The binder covered a stretch of β-strands on its target, a DUF930 domain-containing protein from Hyphomicrobiales. On this surface, leucine and isoleucine side chains lay among lysines, an arginine and an aspartate. The binder was a nanobody (VHH) of 113 residues. Nobody measured binding here: every structure and outcome was computed.

Target sequence: MIALSLLAPSLVPRSFADDARTRASLQRLDLQMRLEQVCDLEAMERIGHETSLYRPDRAKSDVISHPKHLGDILSASGAAFRSGGRWYALSFICKASADHLKVLTFDYRIGDVIPEAKWTDYGLWR

Starting binder: EVQLVESGGGVVQPGGSLRLSCVASRIDLSKYINAWYRQTPGNQRDWLATIDKDGDTIYADSVKGRFTVSRDNAKNTVYLQMNSLRPEDTALYYCRDLDNDYWGQGTLVTVSS

Backbone model:
């Protein structure tokens, strides 16, 4: 029990193969687009690990409103994520490393389900 | 140890103003990104405003136009000027160093008629 709790949450990376492929993909983006991508990836990971209610398979910071950039910080008050075929409103504040490859802090709030009637206007899909 | 200490909270009427201060010790705030948060009972802390190393700022939509974050590097102090206060601004207000993840203890703001 003690060894499992110390090793599993802090030492297990989020898929070694995906991390290397993910880093290569992020490195091809300019820094501004990279910040959005790394923060969207963190949103999916954090939501999926911190509650059993959701299994996010998509996240977008630019949905209900445009995110705001300030250096290494992304503020997304109009983001959304998809889980179980539904989109949910999401807000977050995300700080990344200077190269925008690693998330250093991430705070989020899950909002209400986004009605299907609004999906087309928000650029969302099933 | 590193300490962030908020002050300036109190009781004000709707439409009033308050200026919160966050004084740091054993850390130079000018080298880092500083932010203000608030928390109501039973809820998570909400981000309000951030000021970066160059003095550039961003705000949560709920406070934009009413709140202003600033920093005085000589006093190692970050401020939150709060204007046009509303009852829903009643909360415990925290400053945070985003780079090193230090928090203050909070200062209470009560907006009531």

Residues were numbered sequentially along each chain, not by an antibody scheme. At the start, the binder's Ile33, Trp47, Asp52 and Ile58 lay against the target's Leu70, Ile73, Ser75 and Ile93. Salt bridges joined binder Asp46 to target Arg109, binder Asp61 to target Lys68, binder Arg96 to target Asp107, and binder Asp99 to target Lys95. Each step mutated the running best and was compared with it.

## Step 1: L98M

The L98M variant's predicted engagement with the target intensified. In CDR3, Leu98 had only grazed the target's Ile73, Lys95 and Thr105, and methionine brushed Ile93, Lys95 and Thr105 just as lightly. The binder's Asp61 also settled against target Ser77. An unbranched, flexible chain may have fitted more easily, though these small changes hardly explained the gain. L98M was carried forward.

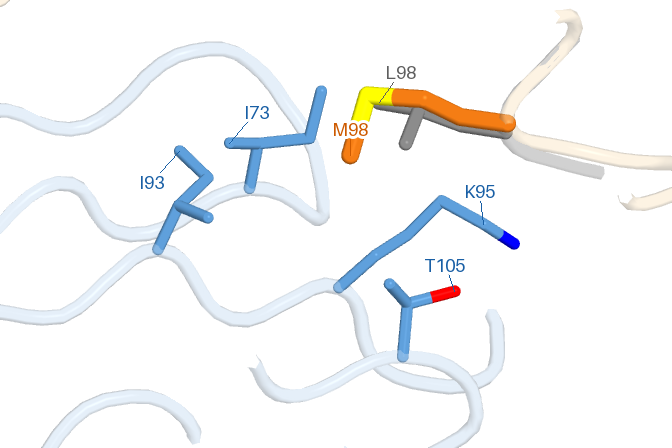
L98M beside target Ile73, Ile93, Lys95 and Thr105, with the old side chain gray, the new one orange and target residues blue. Each close-up shows one of several predicted models, with close polar atoms joined by dashes; the text counts only contacts that most of the models share.

## Step 2: D52Y

Introducing D52Y was predicted to lower binding sharply. Asp52, in CDR2, had rested against the target's Leu70, but the tyrosine variant could not be placed reliably on the target. A ring can suit a leucine neighbor, so the likely problem was lack of room. The mutation was dropped.

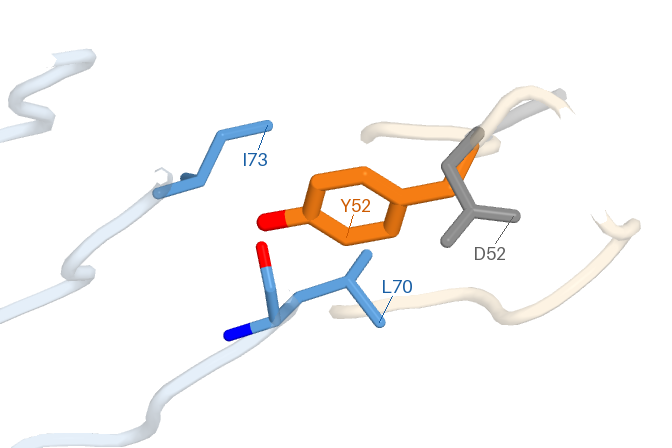
D52Y near target Leu70 and Ile73, with the variant laid onto the earlier design's pose.

## Step 3: R96K and D99E

In the model, the variant with R96K and D99E seemed to bind far less strongly than the running best. These CDR3 residues had formed the salt bridges to target Asp107 and Lys95, and no dependable pose remained. Both charges were preserved, which suggested that reach or geometry mattered at one position or both. Neither mutation was kept.

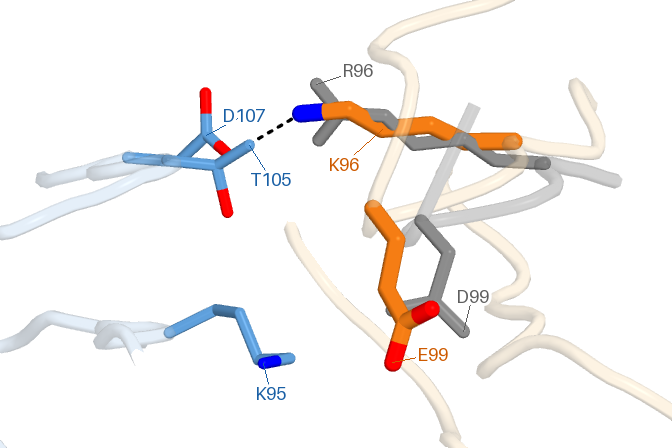
R96K and D99E with target Lys95, Thr105 and Asp107.

## Step 4: I58Y

Carrying I58Y, the binder was greatly impaired in predicted binding. Ile58, in CDR2, had nestled against the target's Lys68, Leu70 and Ser75, whereas the variant's placement was uncertain. A rigid, wide ring probably fitted poorly among these neighbors, and isoleucine stayed.

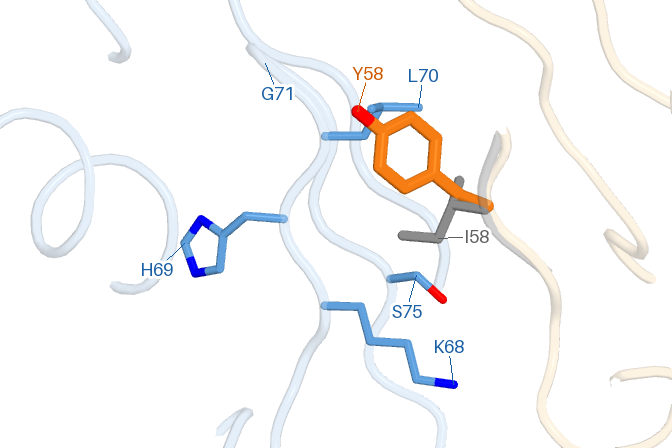
I58Y laid onto the earlier design's pose, near target Lys68, Leu70 and Ser75.

## Step 5: I58F, R96Y and M98Y

With I58F, R96Y and M98Y, predicted engagement faded badly. The mutations put rings at three interface positions and removed the charge that had paired with target Asp107. No credible complex emerged. Either crowding or the missing salt bridge could have been responsible, and all three were discarded.

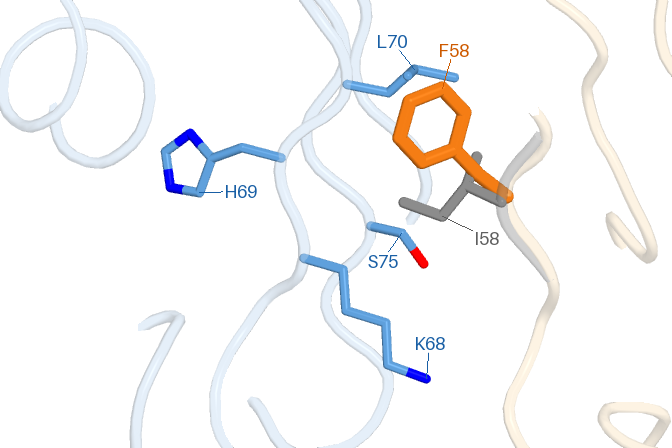
I58F laid onto the earlier design's pose, near target Lys68, Leu70 and Ser75.

## Step 6: D52E, T57L and I58M

Introducing D52E, T57L and I58M was expected to lower binding greatly. All three CDR2 residues had touched the target's Leu70, Thr57 only faintly, and the variant found no settled orientation. Longer side chains may together have crowded that leucine, but none could be blamed individually. The set was rejected.

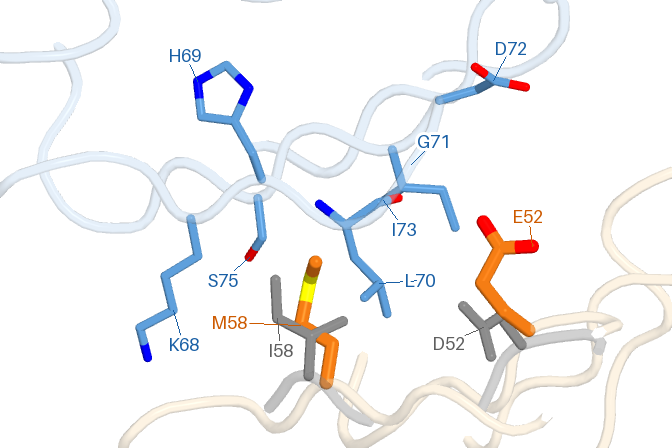
I58M and D52E near target Lys68, Leu70, Ile73 and Ser75.

## Step 7: Y59V

The Y59V variant seemed, by prediction, to bind about as strongly as the running best. Tyr59, in CDR2, had only skimmed the target's Lys68 and Ser75, and valine made no lasting contact. The ring apparently contributed little, but removing it offered no advantage, so tyrosine stayed.

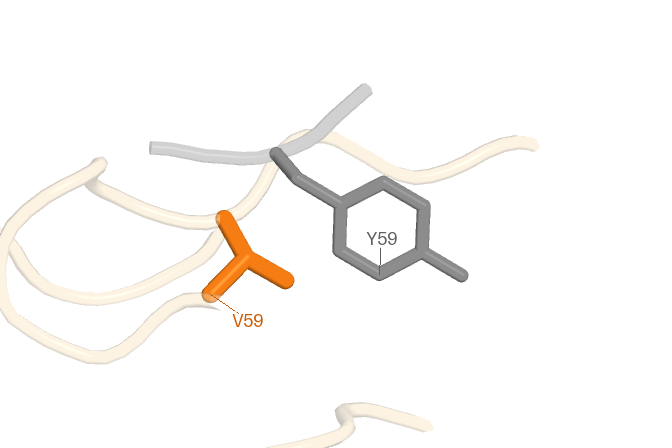
Y59V, with no target residue close enough to be drawn.

## Step 8: D52N, D56E and M98I

Carrying D52N, D56E and M98I, the binder was much impaired in modelled binding. Its Asp52 and, lightly, Asp56 had met target Leu70, while Met98 had brushed Ile93, Lys95 and Thr105. The variant had no trustworthy pose. A lost charge, a longer acid and a new branch came together, leaving the cause unresolved, and none was retained.

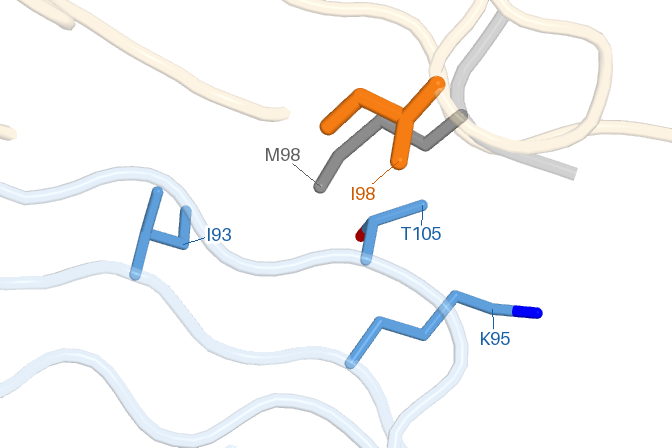
M98I beside target Ile93, Lys95 and Thr105.

## Step 9: I33A and D52T

With I33A and D52T, predicted engagement intensified greatly. In CDR1, Ile33 had touched the target's Ile73 and Lys95, and alanine kept only Lys95. Thr52 lay against Leu70, as aspartate had.

Elsewhere, the binder's Thr50 reached target Ile73, and its Arg96 and Asp101 reached Thr105. Binder Trp47 left target Ser75, and binder Asp61 lost its hydrogen bond and contact with Ser77. A smaller residue at 33 may have let the surfaces settle differently, although neither mutation was tested alone on this background. Both were carried forward.

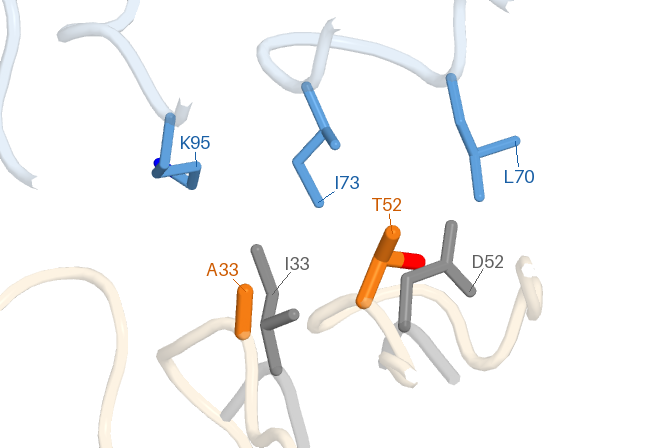
I33A and D52T with target Leu70, Ile73 and Lys95.

## Step 10: D56K

Introducing D56K was predicted to lower binding severely. Asp56, in CDR2, had by now come to rest against the target's Leu70. Lysine held no consistent contact, and the binder adopted a different pose. A long, positive side chain may have been unwelcome near a surface already bearing lysines, though no specific repulsion was seen. Aspartate stayed.

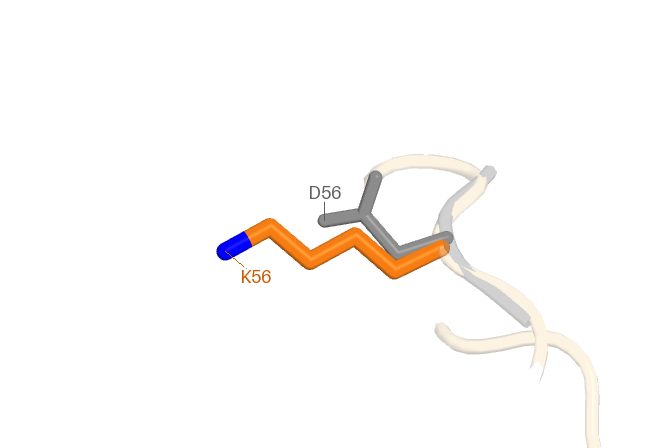
D56K, with the old binder laid onto the new pose and no target residue close enough to be drawn.

## Step 11: A33S, T52D and I58M

In the model, the variant with A33S, T52D and I58M seemed to bind more strongly than the running best. Where Ala33 had simply touched the target's Lys95, serine formed a hydrogen bond to it. The restored Asp52 kept the contact with Leu70. Ile58 had been covering target Lys68 and Leu70, and methionine extended this to Ile73 and Ser75.

The binder's Trp47 also regained target Ser75, and its Met98 lay against Ile73. A small hydroxyl and a pliable nonpolar chain plausibly suited this mixed surface, but the credit belonged to the set, which was carried forward. I58M had also appeared in step 6, so its company evidently mattered.

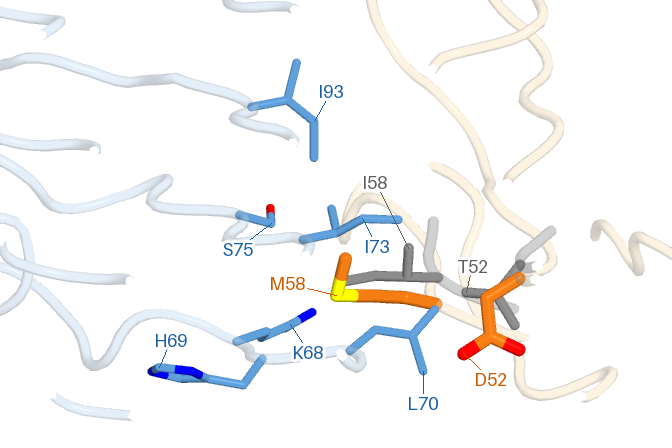
I58M and T52D near target Lys68, Leu70, Ile73 and Ser75.

## Step 12: D52T

Carrying D52T, the binder was heavily impaired in predicted binding. Threonine did not maintain aspartate's contact with target Leu70, and the pose shifted. The binder's Ser33 lost its hydrogen bond to Lys95, its Trp47 left Ser75, and its Thr50 left Ile73.

The same mutation had been part of the gain in step 9, alongside the binder's Ala33 and Ile58. The preference at 52 therefore appeared to depend on those positions. Aspartate was retained.

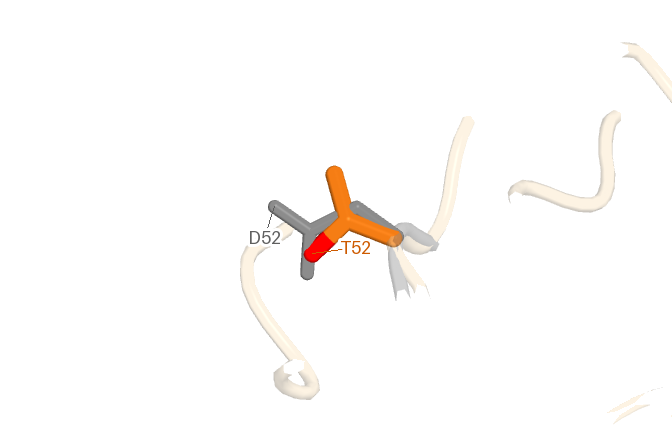
D52T, with the old binder laid onto the new pose and no target residue close enough to be drawn.

## Step 13: S33T, D52S and D101N

With S33T, D52S and D101N, predicted engagement faded. Thr33 leaned on the target's Ile73 and Lys95 without serine's hydrogen bond, and Ser52 fell away from Leu70. Asn101, in CDR3, touched Thr105 as aspartate had. The binder's Asp56 gained contact with target Leu70, while its Met98 lost Ile73. The changes at 33 and 52 looked the likelier causes, though neither was isolated. The set was dropped.

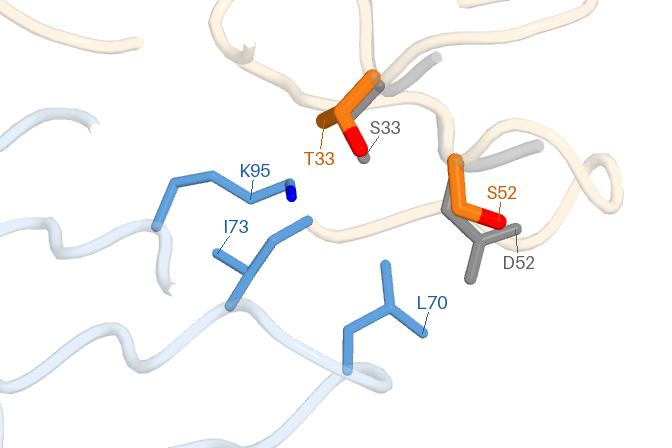
S33T and D52S with target Leu70, Ile73 and Lys95.

## Step 14: R96D

Introducing R96D was expected to lower binding drastically. Arg96 had lain against the target's Thr105 and paired with Asp107, and the variant could not be positioned with confidence. Aspartate was shorter and would have faced a like charge. Together with the lysine and tyrosine variants, this suggested a need for arginine itself, which stayed.

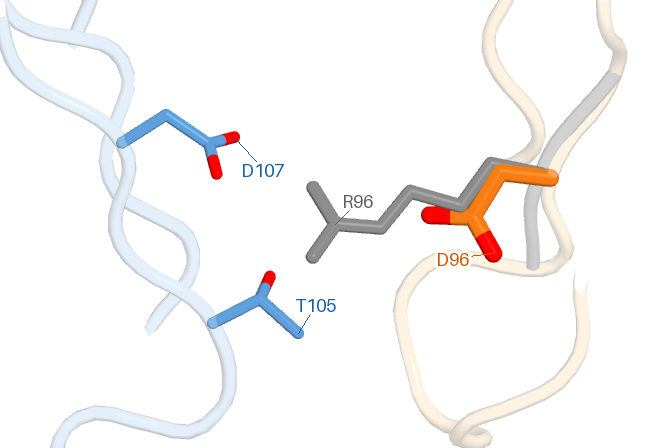
R96D laid onto the earlier design's pose, near target Thr105 and Asp107.

## Step 15: S33D

The S33D variant seemed, by prediction, to bind less strongly than the running best. Aspartate replaced serine's hydrogen bond to target Lys95 with a salt bridge and touched Ile73. It also came close to the target's Asp72. That repulsion, and perhaps the cost of holding a charge beside isoleucine, may have outweighed the new pairing. Serine stayed.

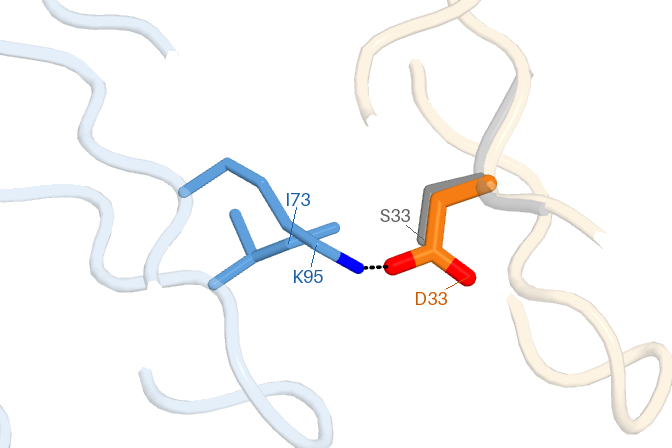
S33D beside target Ile73 and Lys95.

## Step 16: M98Q

Carrying M98Q, the binder was far weaker in modelled binding. Met98 had rested on the target's Ile73 and Lys95, with a backbone hydrogen bond to Thr105. The glutamine variant gave no reliable pose. Glutamine is similar in length, so its polar amide was probably the difficulty in this nonpolar spot. Methionine was kept.

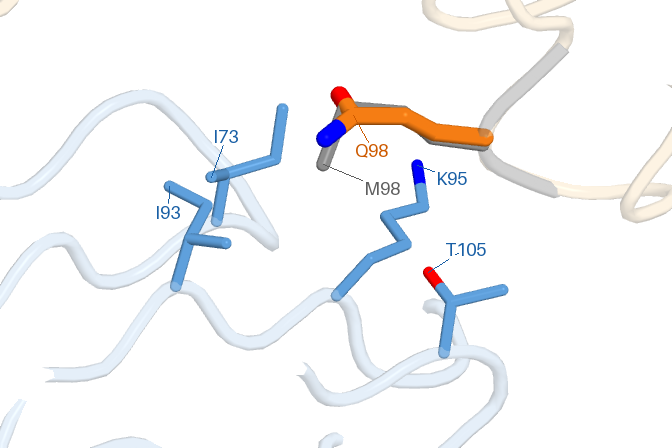
M98Q laid onto the earlier design's pose, near target Ile73, Ile93, Lys95 and Thr105.

## Step 17: K53D, M58L and M98H

With K53D, M58L and M98H, predicted engagement faded steeply. Lys53, in CDR2, had made no regular contact, whereas both methionines had lain on the target around Ile73. The variant's placement was unresolved. A branch at 58 or a polar ring at 98 may have spoiled the fit, although the charge reversal could not be excluded. None was adopted.

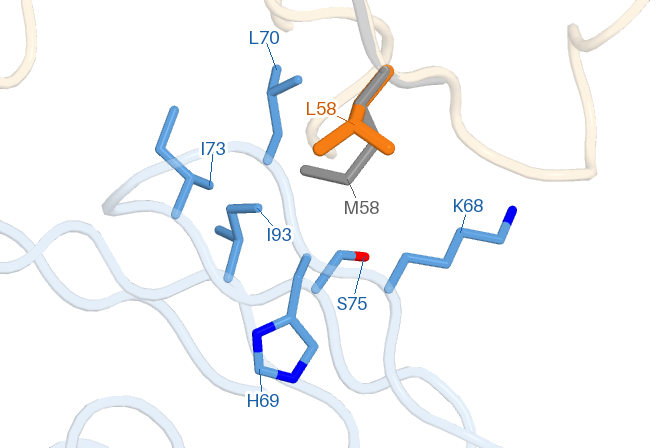
M58L laid onto the earlier design's pose, near target Lys68, Leu70, Ile73 and Ser75.

## Step 18: M58Y and M98P

Introducing M58Y and M98P was predicted to lower binding substantially, and no convincing complex formed. Tyrosine put a ring where Met58 had spanned target Lys68, Leu70, Ile73 and Ser75, echoing step 4. Proline constrained the CDR3 backbone and removed its amide hydrogen at the residue that had bonded to target Thr105. Either could have sufficed, and both were rejected.

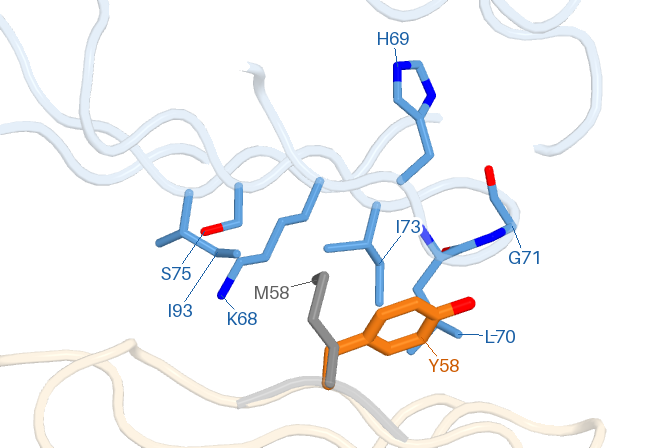
M58Y laid onto the earlier design's pose, near target Lys68, Leu70, Ile73 and Ser75.

## The final design

The overall best came from step 11 and differed from the start by I33S, I58M and L98M. Its predicted binding was far better than the starting binder's, and its interface was modelled with confidence.

Final binder: EVQLVESGGGVVQPGGSLRLSCVASRIDLSKYSNAWYRQTPGNQRDWLATIDKDGDTMYADSVKGRFTVSRDNAKNTVYLQMNSLRPEDTALYYCRDMDNDYWGQGTLVTVSS

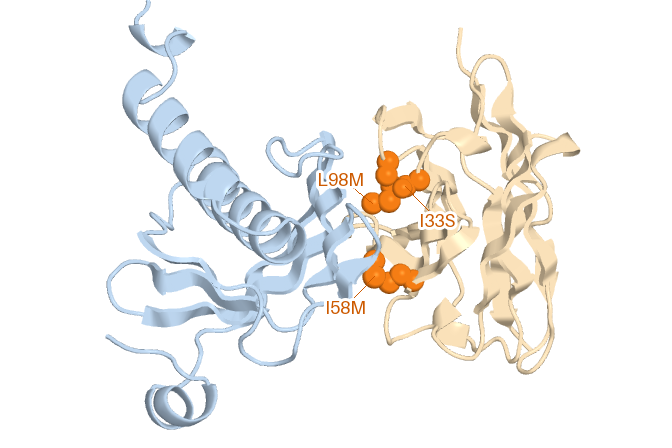
The whole final complex, with the target pale blue, the binder pale orange and the side chains that differ from the start as orange spheres.

## What the target wanted

The predictions favored flexible, nonpolar side chains around the target's Ile73, supplied by the binder's Met58 and Met98. At binder position 33 they favored a small, uncharged residue, with serine able to hydrogen-bond to target Lys95. Alongside Ser33 and Met58, they preferred Asp52 against target Leu70.

The favored designs also kept the binder's Arg96 opposite target Asp107 and its Asp99 opposite Lys95, though position 99 was never changed alone. The framework supplied contacts that went untested: Tyr37 with target Asp107, Gln44 with the Tyr108 backbone, Asp46 with Arg109, Trp47 with Ser75 and Ile93, and Asp61 with Lys68.

On the binder, the predictions disfavored aromatic rings at 52 and 58, lysine at 56, an acid at 33 or 96, and a polar side chain at 98. They also favored choosing positions 33, 52 and 58 together, since a residue that suited one combination could unsettle another.